# Mutating a minibinder against an rRNA maturation factor

The target was an rRNA maturation factor from the Microgenomates group.

Target sequence: MLKVLIKKQSNYPISNLKIRKTLEAFFEKHGMVSDSVVYVSIVGEKTMLELARKYLGEKNTLHNVLSFTEGETKGEFVYPNDKMLRLGEIILCYPKIFSEAKEEGVMIEKKALDLVEHAGLHLMGIHHE

Starting binder sequence: MSEERMKKIVKIVLKAIKNDPVIAKKFKEYLKDINSEEGEGELSEEAKQKIYKILEEEGISKEEFMMVVPEVGMKLNPDGEFKDF

Predicted starting complex, target first:
């Protein structure tokens, strides 16, 4: 069973249900057998820049998505069930995703969900080039 | 889509929301749904069809409208809270 916990810093219109379903379907497809929890945060530019500075040592690089395993975040979030496998956290930068979706001519929610799926691969240790 | 064209479309849609209580209600439902655990987070077909008709007269495609729906939602509740919750 995968539990998806979603937190938004503002009224960022990416459906909570669709994020959850995307991750559930993805993890089921890849044979997840342990009860697991993943956190998804949707944030603005300031927060994403701070995270990149703090965890990646980057000064002015704005990412559309970052993902961190539990060890990388040092467990800063309160987990509802400590018996579950803690996969980590996916951080989406809504303003960056919006800007890129606009330039690419794609729907922002589709782009966001594709990024969520890609971040899921990294949390599971699956690498795509 | 240029920033200028996006702002134009957003203004037209906000005016439609102001002028049509059915459209306003459906956008409010959409905003509530995107943050719920059970809602599909889709703008209703009824609201879309009403807005498509207005935008067609302005030469704005369905695809262009759907690309700006999130930005319209942000303008209606910029602080991340629903006033009529």
């Amino acid at each position: 069973m995968l539990k998806v916990l979603i937190k938004k810093q503002s009224n960022y219109p990416i459906s909570n249900l669709k994020i959850r379903k995307t991750l559930e379907a993805f993890f089921e497809k890849h044979g997840m057998v342990s009860d697991s929890v993943v956190y998804v945060s949707i944030v603005g530019e300031k927060t994403m820049l701070e995270l990149a500075r703090k965890y990646l040592g980057e000064k002015n690089t704005l990412h559309n998505v970052l993902s961190f395993t539990e060890g990388e975040t040092k467990g800063e979030f309160v987990y509802p069930n400590d018996k579950m496998l803690r996969l980590g956290e996916i951080i989406l930068c809504y303003p960056k995703i919006f800007s890129e979706a606009k330039e690419e001519g794609v729907m922002i929610e589709k782009k966001a969900l594709d990024l969520v799926e890609h971040a899921g691969l990294h949390l599971m240790g699956i690498h795509h080039e | 889509m240029s920033e200028e064209r996006m702002k134009k479309i957003v203004k037209i849609v906000l005016k439609a929301i102001k002028n049509d209580p059915v459209i306003a209600k459906k956008f409010k439902e959409y905003l509530k749904d995107i943050n719920s655990e059970e809602g599909e987070g889709e703008l209703s077909e009824e609201a879309k069809q009403k807005i498509y008709k207005i935008l067609e007269e302005e030469g704005i495609s369905k695809e262009e409208f759907m690309m700006v729906v999130p930005e319209v939602g942000m303008k209606l509740n910029p602080d991340g809270e629903f006033k009529d919750f």

All structures and binding effects described here were predicted by computation, not measured in a laboratory.

## Round 1: N77V

Binder N77, in helix 4, made a backbone hydrogen bond to target N11. The N77V variant was predicted to be about as able to bind as the starting design, which remained the baseline. Valine rested against N11 instead, apparently an even exchange.

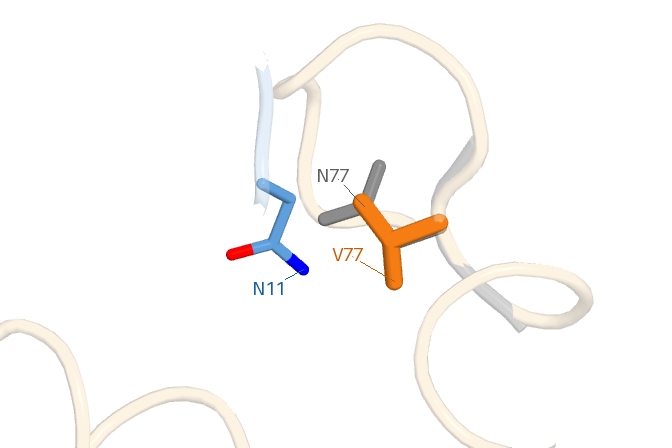
N77V beside target N11, with the old side chain in gray, the new one in orange and the target in blue. These views use one predicted model apiece and draw its polar contacts as dashes; the text counts only contacts that most of the models share.

## Round 2: E37P

Binder loop residue E37 held target R20 through a salt bridge and a backbone hydrogen bond. Once E37P was made, the binder was expected to grip about as tightly as the baseline, and the mutation was set aside. Proline kept the backbone bond, while binder E38 took over the salt bridge, probably compensating for the lost charge.

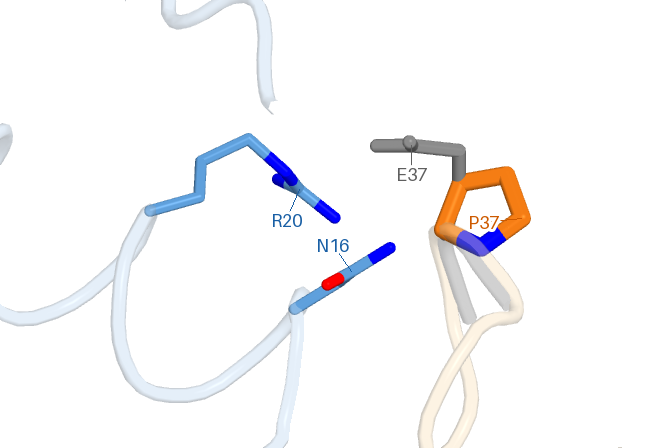
E37P with target N16 and R20.

## Round 3: E3N and E38K

Binder E3, in helix 1, grazed target K102, and binder E38, in the loop, grazed target L17. Under E3N and E38K, predicted affinity hardly moved, so the baseline stood. N3 hydrogen-bonded to K102, while K38 stayed at the fringe of L17.

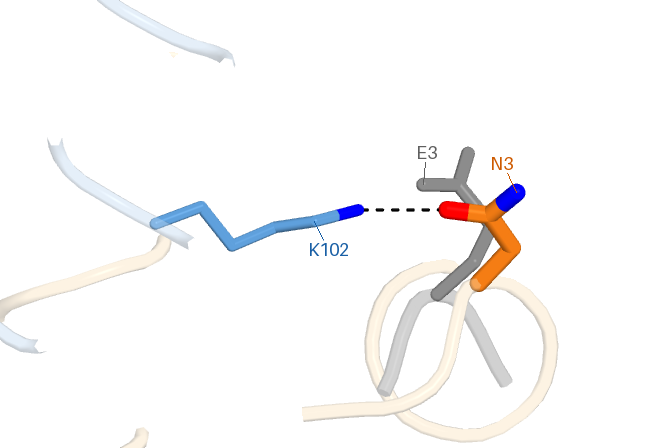
E3N with target K102.

## Round 4: Y30L and I34V

In binder helix 2, Y30 brushed target P13, while I34 lay against P13 and made backbone hydrogen bonds to target K8 and N16. Together, Y30L and I34V greatly weakened predicted affinity and were discarded. The variant could not be placed reliably on the target. Both side chains shrank, perhaps loosening the packing around P13, but neither could be blamed alone.

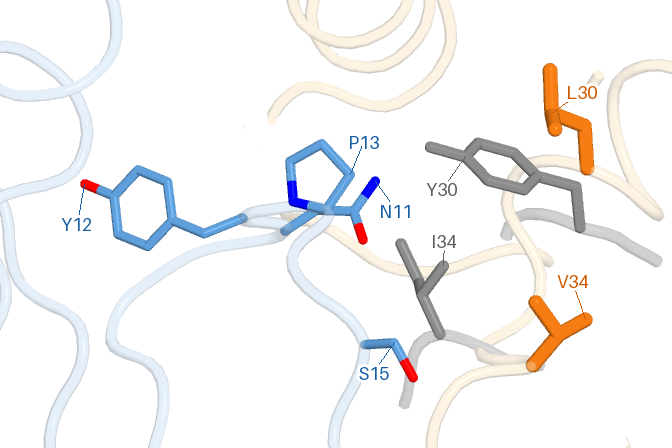
I34V and Y30L, laid onto the earlier design's pose, with target N11, Y12, P13 and S15.

## Round 5: I34L

I34L changed only the branching of the binder side chain that lay against target P13. With this mutation, the complex was predicted to form more readily, and the variant became the baseline.

L34 contacted both P13 and S15 of the target and kept the backbone-to-backbone hydrogen bond with N16. Its bond to target K8 disappeared, as did that from binder N35 to target N11. Leucine branches farther from the backbone than isoleucine and generally suits helices better, so a closer fit may have outweighed those losses.

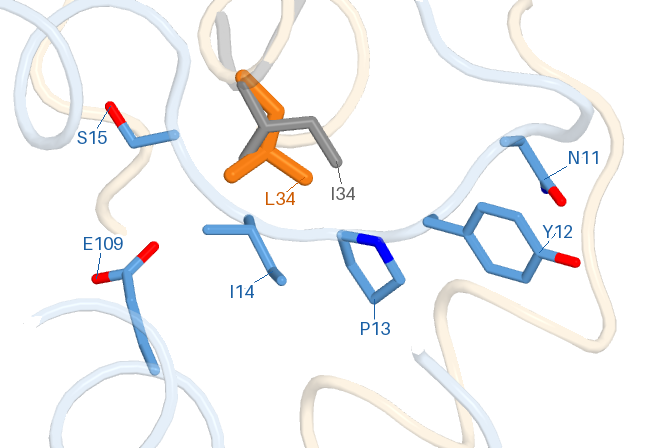
I34L with target N11 through S15 and E109.

## Round 6: E3A

In the new baseline, binder E3 formed a salt bridge with target K102. E3A yielded a binder predicted to be roughly equivalent, and it was not adopted. Alanine only skimmed K102, suggesting that the bridge contributed little, as is common for charge pairs exposed to water.

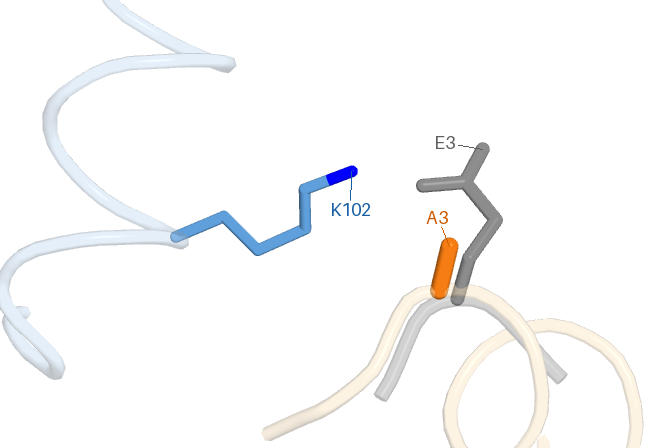
E3A with target K102.

## Round 7: M6F and G73K

Binder M6, in helix 1, rested on target F98 and K102, while G73, in helix 4, lightly touched target N11. The variant carrying M6F and G73K was predicted to be far less able to bind and was dropped. No dependable model of the complex emerged. Either the rigid ring or the long, charged lysine might have been responsible.

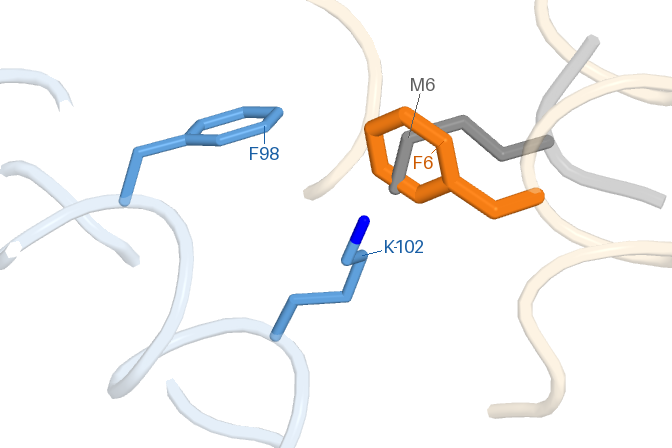
M6F with target F98 and K102.

## Round 8: E3I and L34I

Binder E3 paired with target K102, and binder L34 contacted target P13, S15 and N16. Once E3I and L34I were made, the binder was expected to grip far more loosely than the baseline, and neither was kept. Its position on the target was uncertain. Reversing round 5 plausibly cost something, although isoleucine at position 3 may have added to the loss.

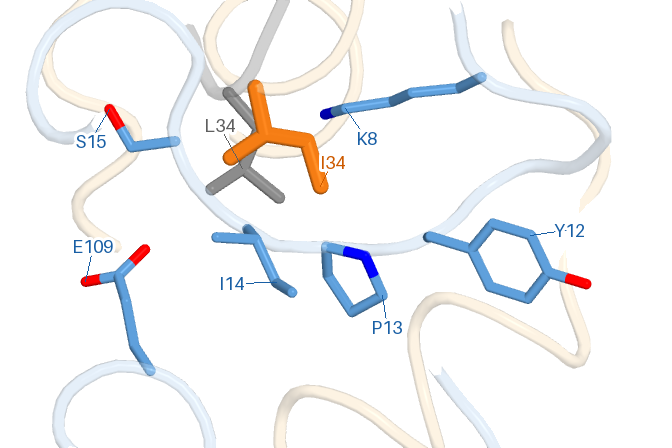
L34I with target K8, Y12 through S15 and E109.

## Round 9: N35G

Binder N35, in helix 2, hydrogen-bonded to target K8 and made a backbone hydrogen bond to target N16. Under N35G, predicted affinity fell steeply, so asparagine stayed. No clear binding arrangement was found. Glycine removed the polar side chain and probably made the backbone more flexible just where it met the target.

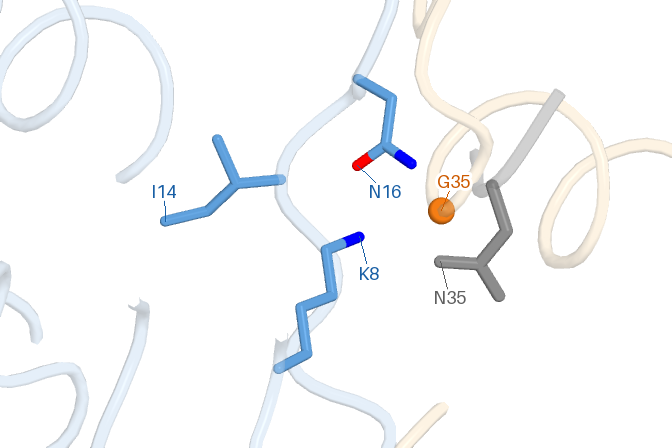
N35G, laid onto the earlier design's pose, with target K8, I14 and N16.

## Round 10: M74I

Binder M74, in helix 4, nestled against target Y12, P13 and Y94. M74I weakened predicted affinity and was rejected. Isoleucine still reached P13 and Y94 but lost Y12. Elsewhere, binder M67 lost contact with target M107, and binder E42 no longer sat near the like-charged target E109. Methionine's longer, flexible chain probably followed the aromatic surface better.

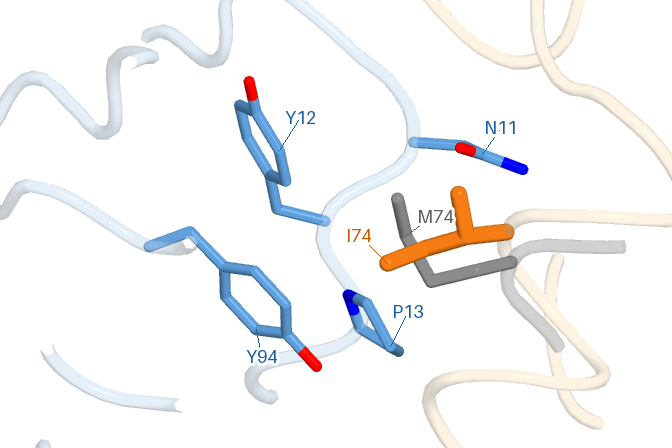
M74I with target N11, Y12, P13 and Y94.

## Round 11: L34S

L34S put a small, polar residue where the binder's leucine covered target P13 and S15. With this mutation, the complex was predicted to form far less readily, and leucine was retained. The new contacts could not be established, but serine presumably offered too little nonpolar surface to cover the proline ring.

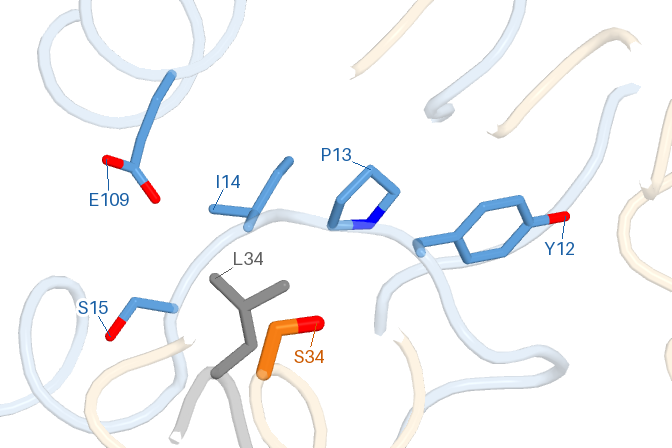
L34S with target Y12 through S15 and E109.

## Round 12: L34Q

L34Q placed a longer polar side chain at the same binder position, facing target P13 and S15. It yielded a far looser binder in the prediction and was not kept. The complex again lacked a reliable structure. Since glutamine is close to leucine in size, the position seemed to need nonpolar character and shape as well as bulk.

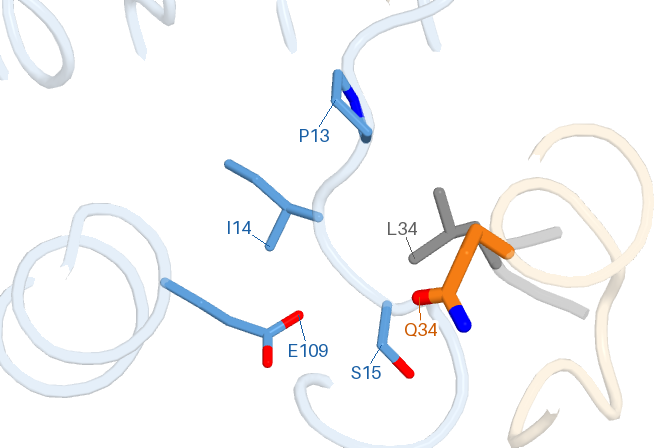
L34Q with target P13, I14, S15 and E109.

## Round 13: E37I

Binder E37 still made its salt bridge and backbone hydrogen bond to target R20. The E37I variant was predicted to be much less able to bind, leaving the baseline unchanged. There were no trustworthy contacts to inspect. Charge loss alone was an unlikely cause, since proline had been tolerated in the starting design; bulky, branched isoleucine may have disfavored the loop's binding shape.

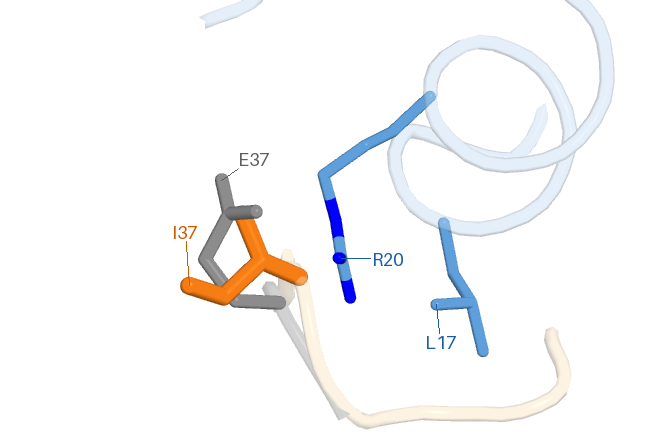
E37I with target L17 and R20.

## Round 14: L34M and E42D

Binder L34 lay on target P13 and S15, while binder loop residue E42 formed a salt bridge with target K18 and sat near target E109. Once L34M and E42D were made, the binder was expected to grip more loosely than the baseline, and both were dropped. Its placement was unresolved. Methionine may have fitted less snugly, or aspartate may have fallen short of K18.

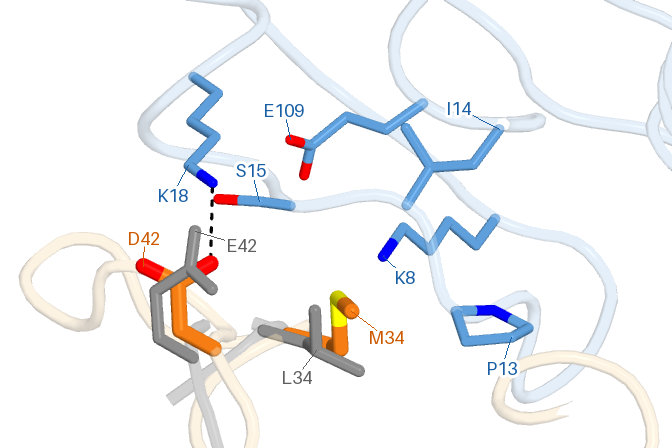
L34M and E42D with target residues including P13, S15, K18 and E109.

## Round 15: L76A

Binder L76, in helix 4, made only glancing contact with target N11. Under L76A, predicted affinity stayed about level, and the baseline was retained. Alanine had no consistent contact with the target, suggesting that this position contributed little to the interface.

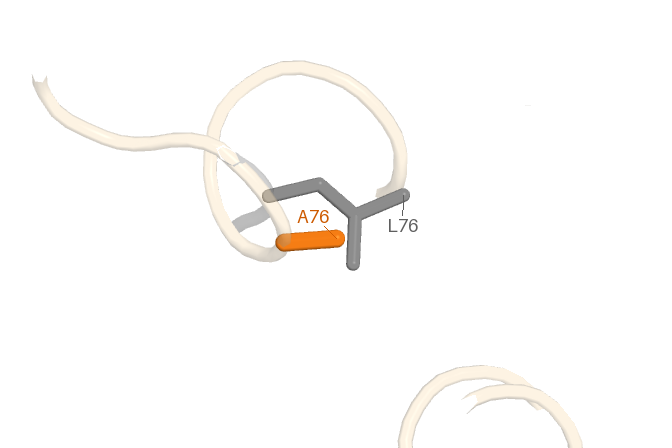
L76A, with no target residue close enough to be drawn.

## Round 16: M1L and E37I

M1, at the binder's N terminus, brushed target K102, and binder E37 held target R20. M1L with E37I sharply weakened predicted affinity, and the pair was discarded. No convincing complex was obtained. E37I alone had caused a large loss in round 13, so it was probably sufficient here, and M1L did not rescue it.

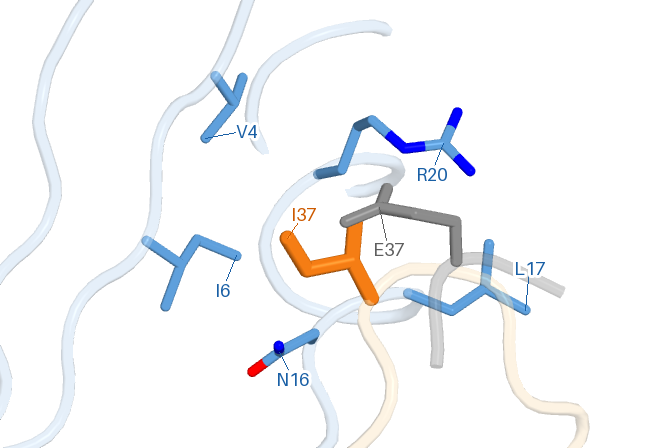
E37I, laid onto the earlier design's pose, with target residues including N16, L17 and R20.

## Round 17: G73L and P78E

Binder G73 and P78, both in helix 4, scarcely reached target N11. With G73L and P78E, the complex was predicted to form more readily, and both entered the baseline.

L73 settled against target P13, whereas E78 made no lasting target contact. Binder L31 and N77 now pressed against target N11, with N77 also gaining a hydrogen bond to it. Binder M6 lost target F98, binder P70 lost P13, and binder E42 was no longer near target E109. Leucine may have filled space beside P13, and replacing glycine and proline may have steadied the helix, but neither mutation was tested alone.

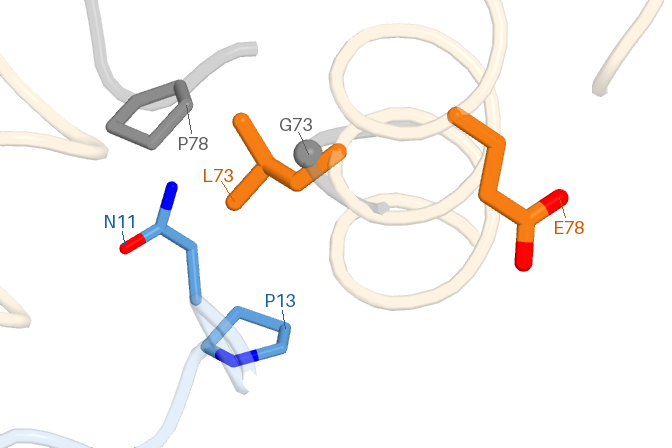
G73L and P78E with target N11 and P13.

## Round 18: M6F

Binder M6 now rested only on target K102. M6F, applied to this baseline, yielded a binder predicted to be tighter and was carried forward. Phenylalanine reached both F98 and K102 of the target. Binder N77 gained a hydrogen bond to target S10, while binder L34 lost contact with target I14.

Aromatic packing against F98 was a likely source of the gain. This cast suspicion on G73K in round 7, although the baseline had changed in between.

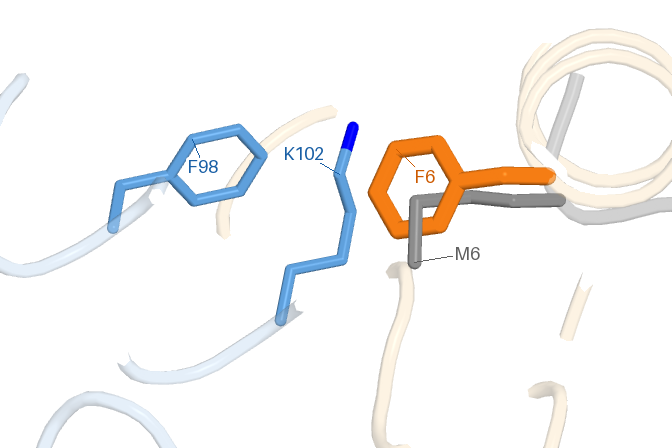
M6F with target F98 and K102.

## Round 19: E3D and E42S

Binder E3 formed a salt bridge with target K102, while binder E42 no longer had a regular partner on the target. The variant with E3D and E42S was predicted to be about as able to bind, and it was not adopted. D3 preserved the bridge and S42 stayed out of contact, which probably explained the tolerance. Binder E40 gained contact with target L17, while binder L34 lost a backbone hydrogen bond to target K8 that had reappeared in the baseline.

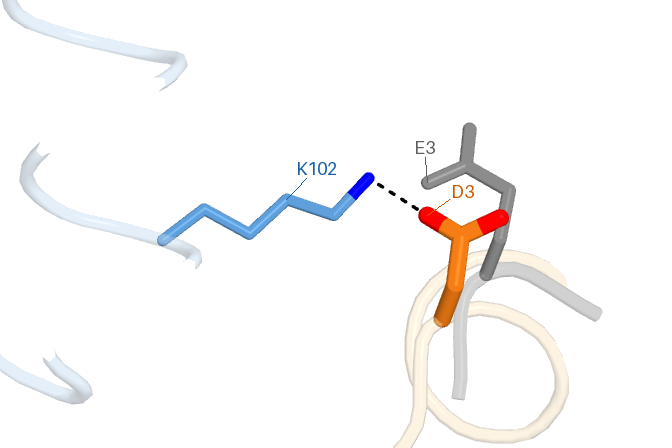
E3D with target K102.

## The final design

The best design came from round 18 and carried M6F, I34L, G73L and P78E. It was predicted to bind far better than the starting design, and its interface was modelled with confidence.

Final binder sequence: MSEERFKKIVKIVLKAIKNDPVIAKKFKEYLKDLNSEEGEGELSEEAKQKIYKILEEEGISKEEFMMVVPEVLMKLNEDGEFKDF

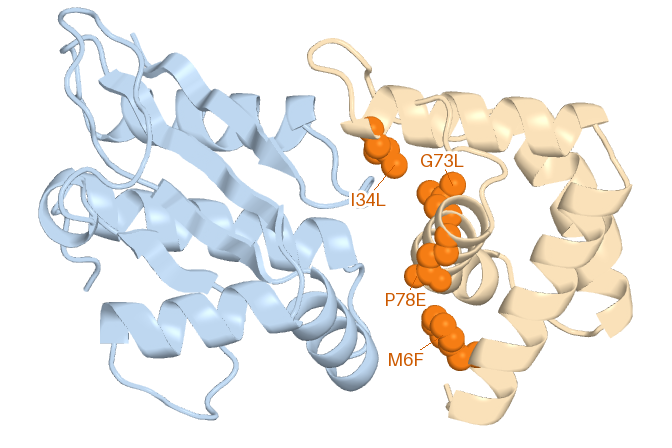
The whole final complex, with the target in pale blue, the binder in pale orange and side chains that differ from the start as orange spheres.

## What this target wants from a binder

The predictions favored nonpolar cover around target P13, supplied by binder L31, L34, L73 and M74. Leucine was the best residue tried at position 34, and methionine, which also reached target Y12, outperformed isoleucine at 74. L73 was favored in combination with E78.

On the target's second patch, the predictions favored phenylalanine at binder position 6, against F98 and K102. Binder M67, P70 and E71 contacted target G105 through I108 and F98, but were never varied.

Polar contacts completed the modelled interface. Binder L34 and N35 bonded to target K8 and N16, and binder E37 and E38 held target R20. Binder N77 bonded to target S10 and N11, although valine had been tolerated there earlier. Binder positions 3, 38, 42 and 76 also accepted some substitutions with little predicted effect.

The predictions argued against polar residues at binder position 34, glycine at 35, and isoleucine at 37 or 74. Valine or methionine at 34 and lysine at 73 were also suspect, though each was tried only alongside another mutation.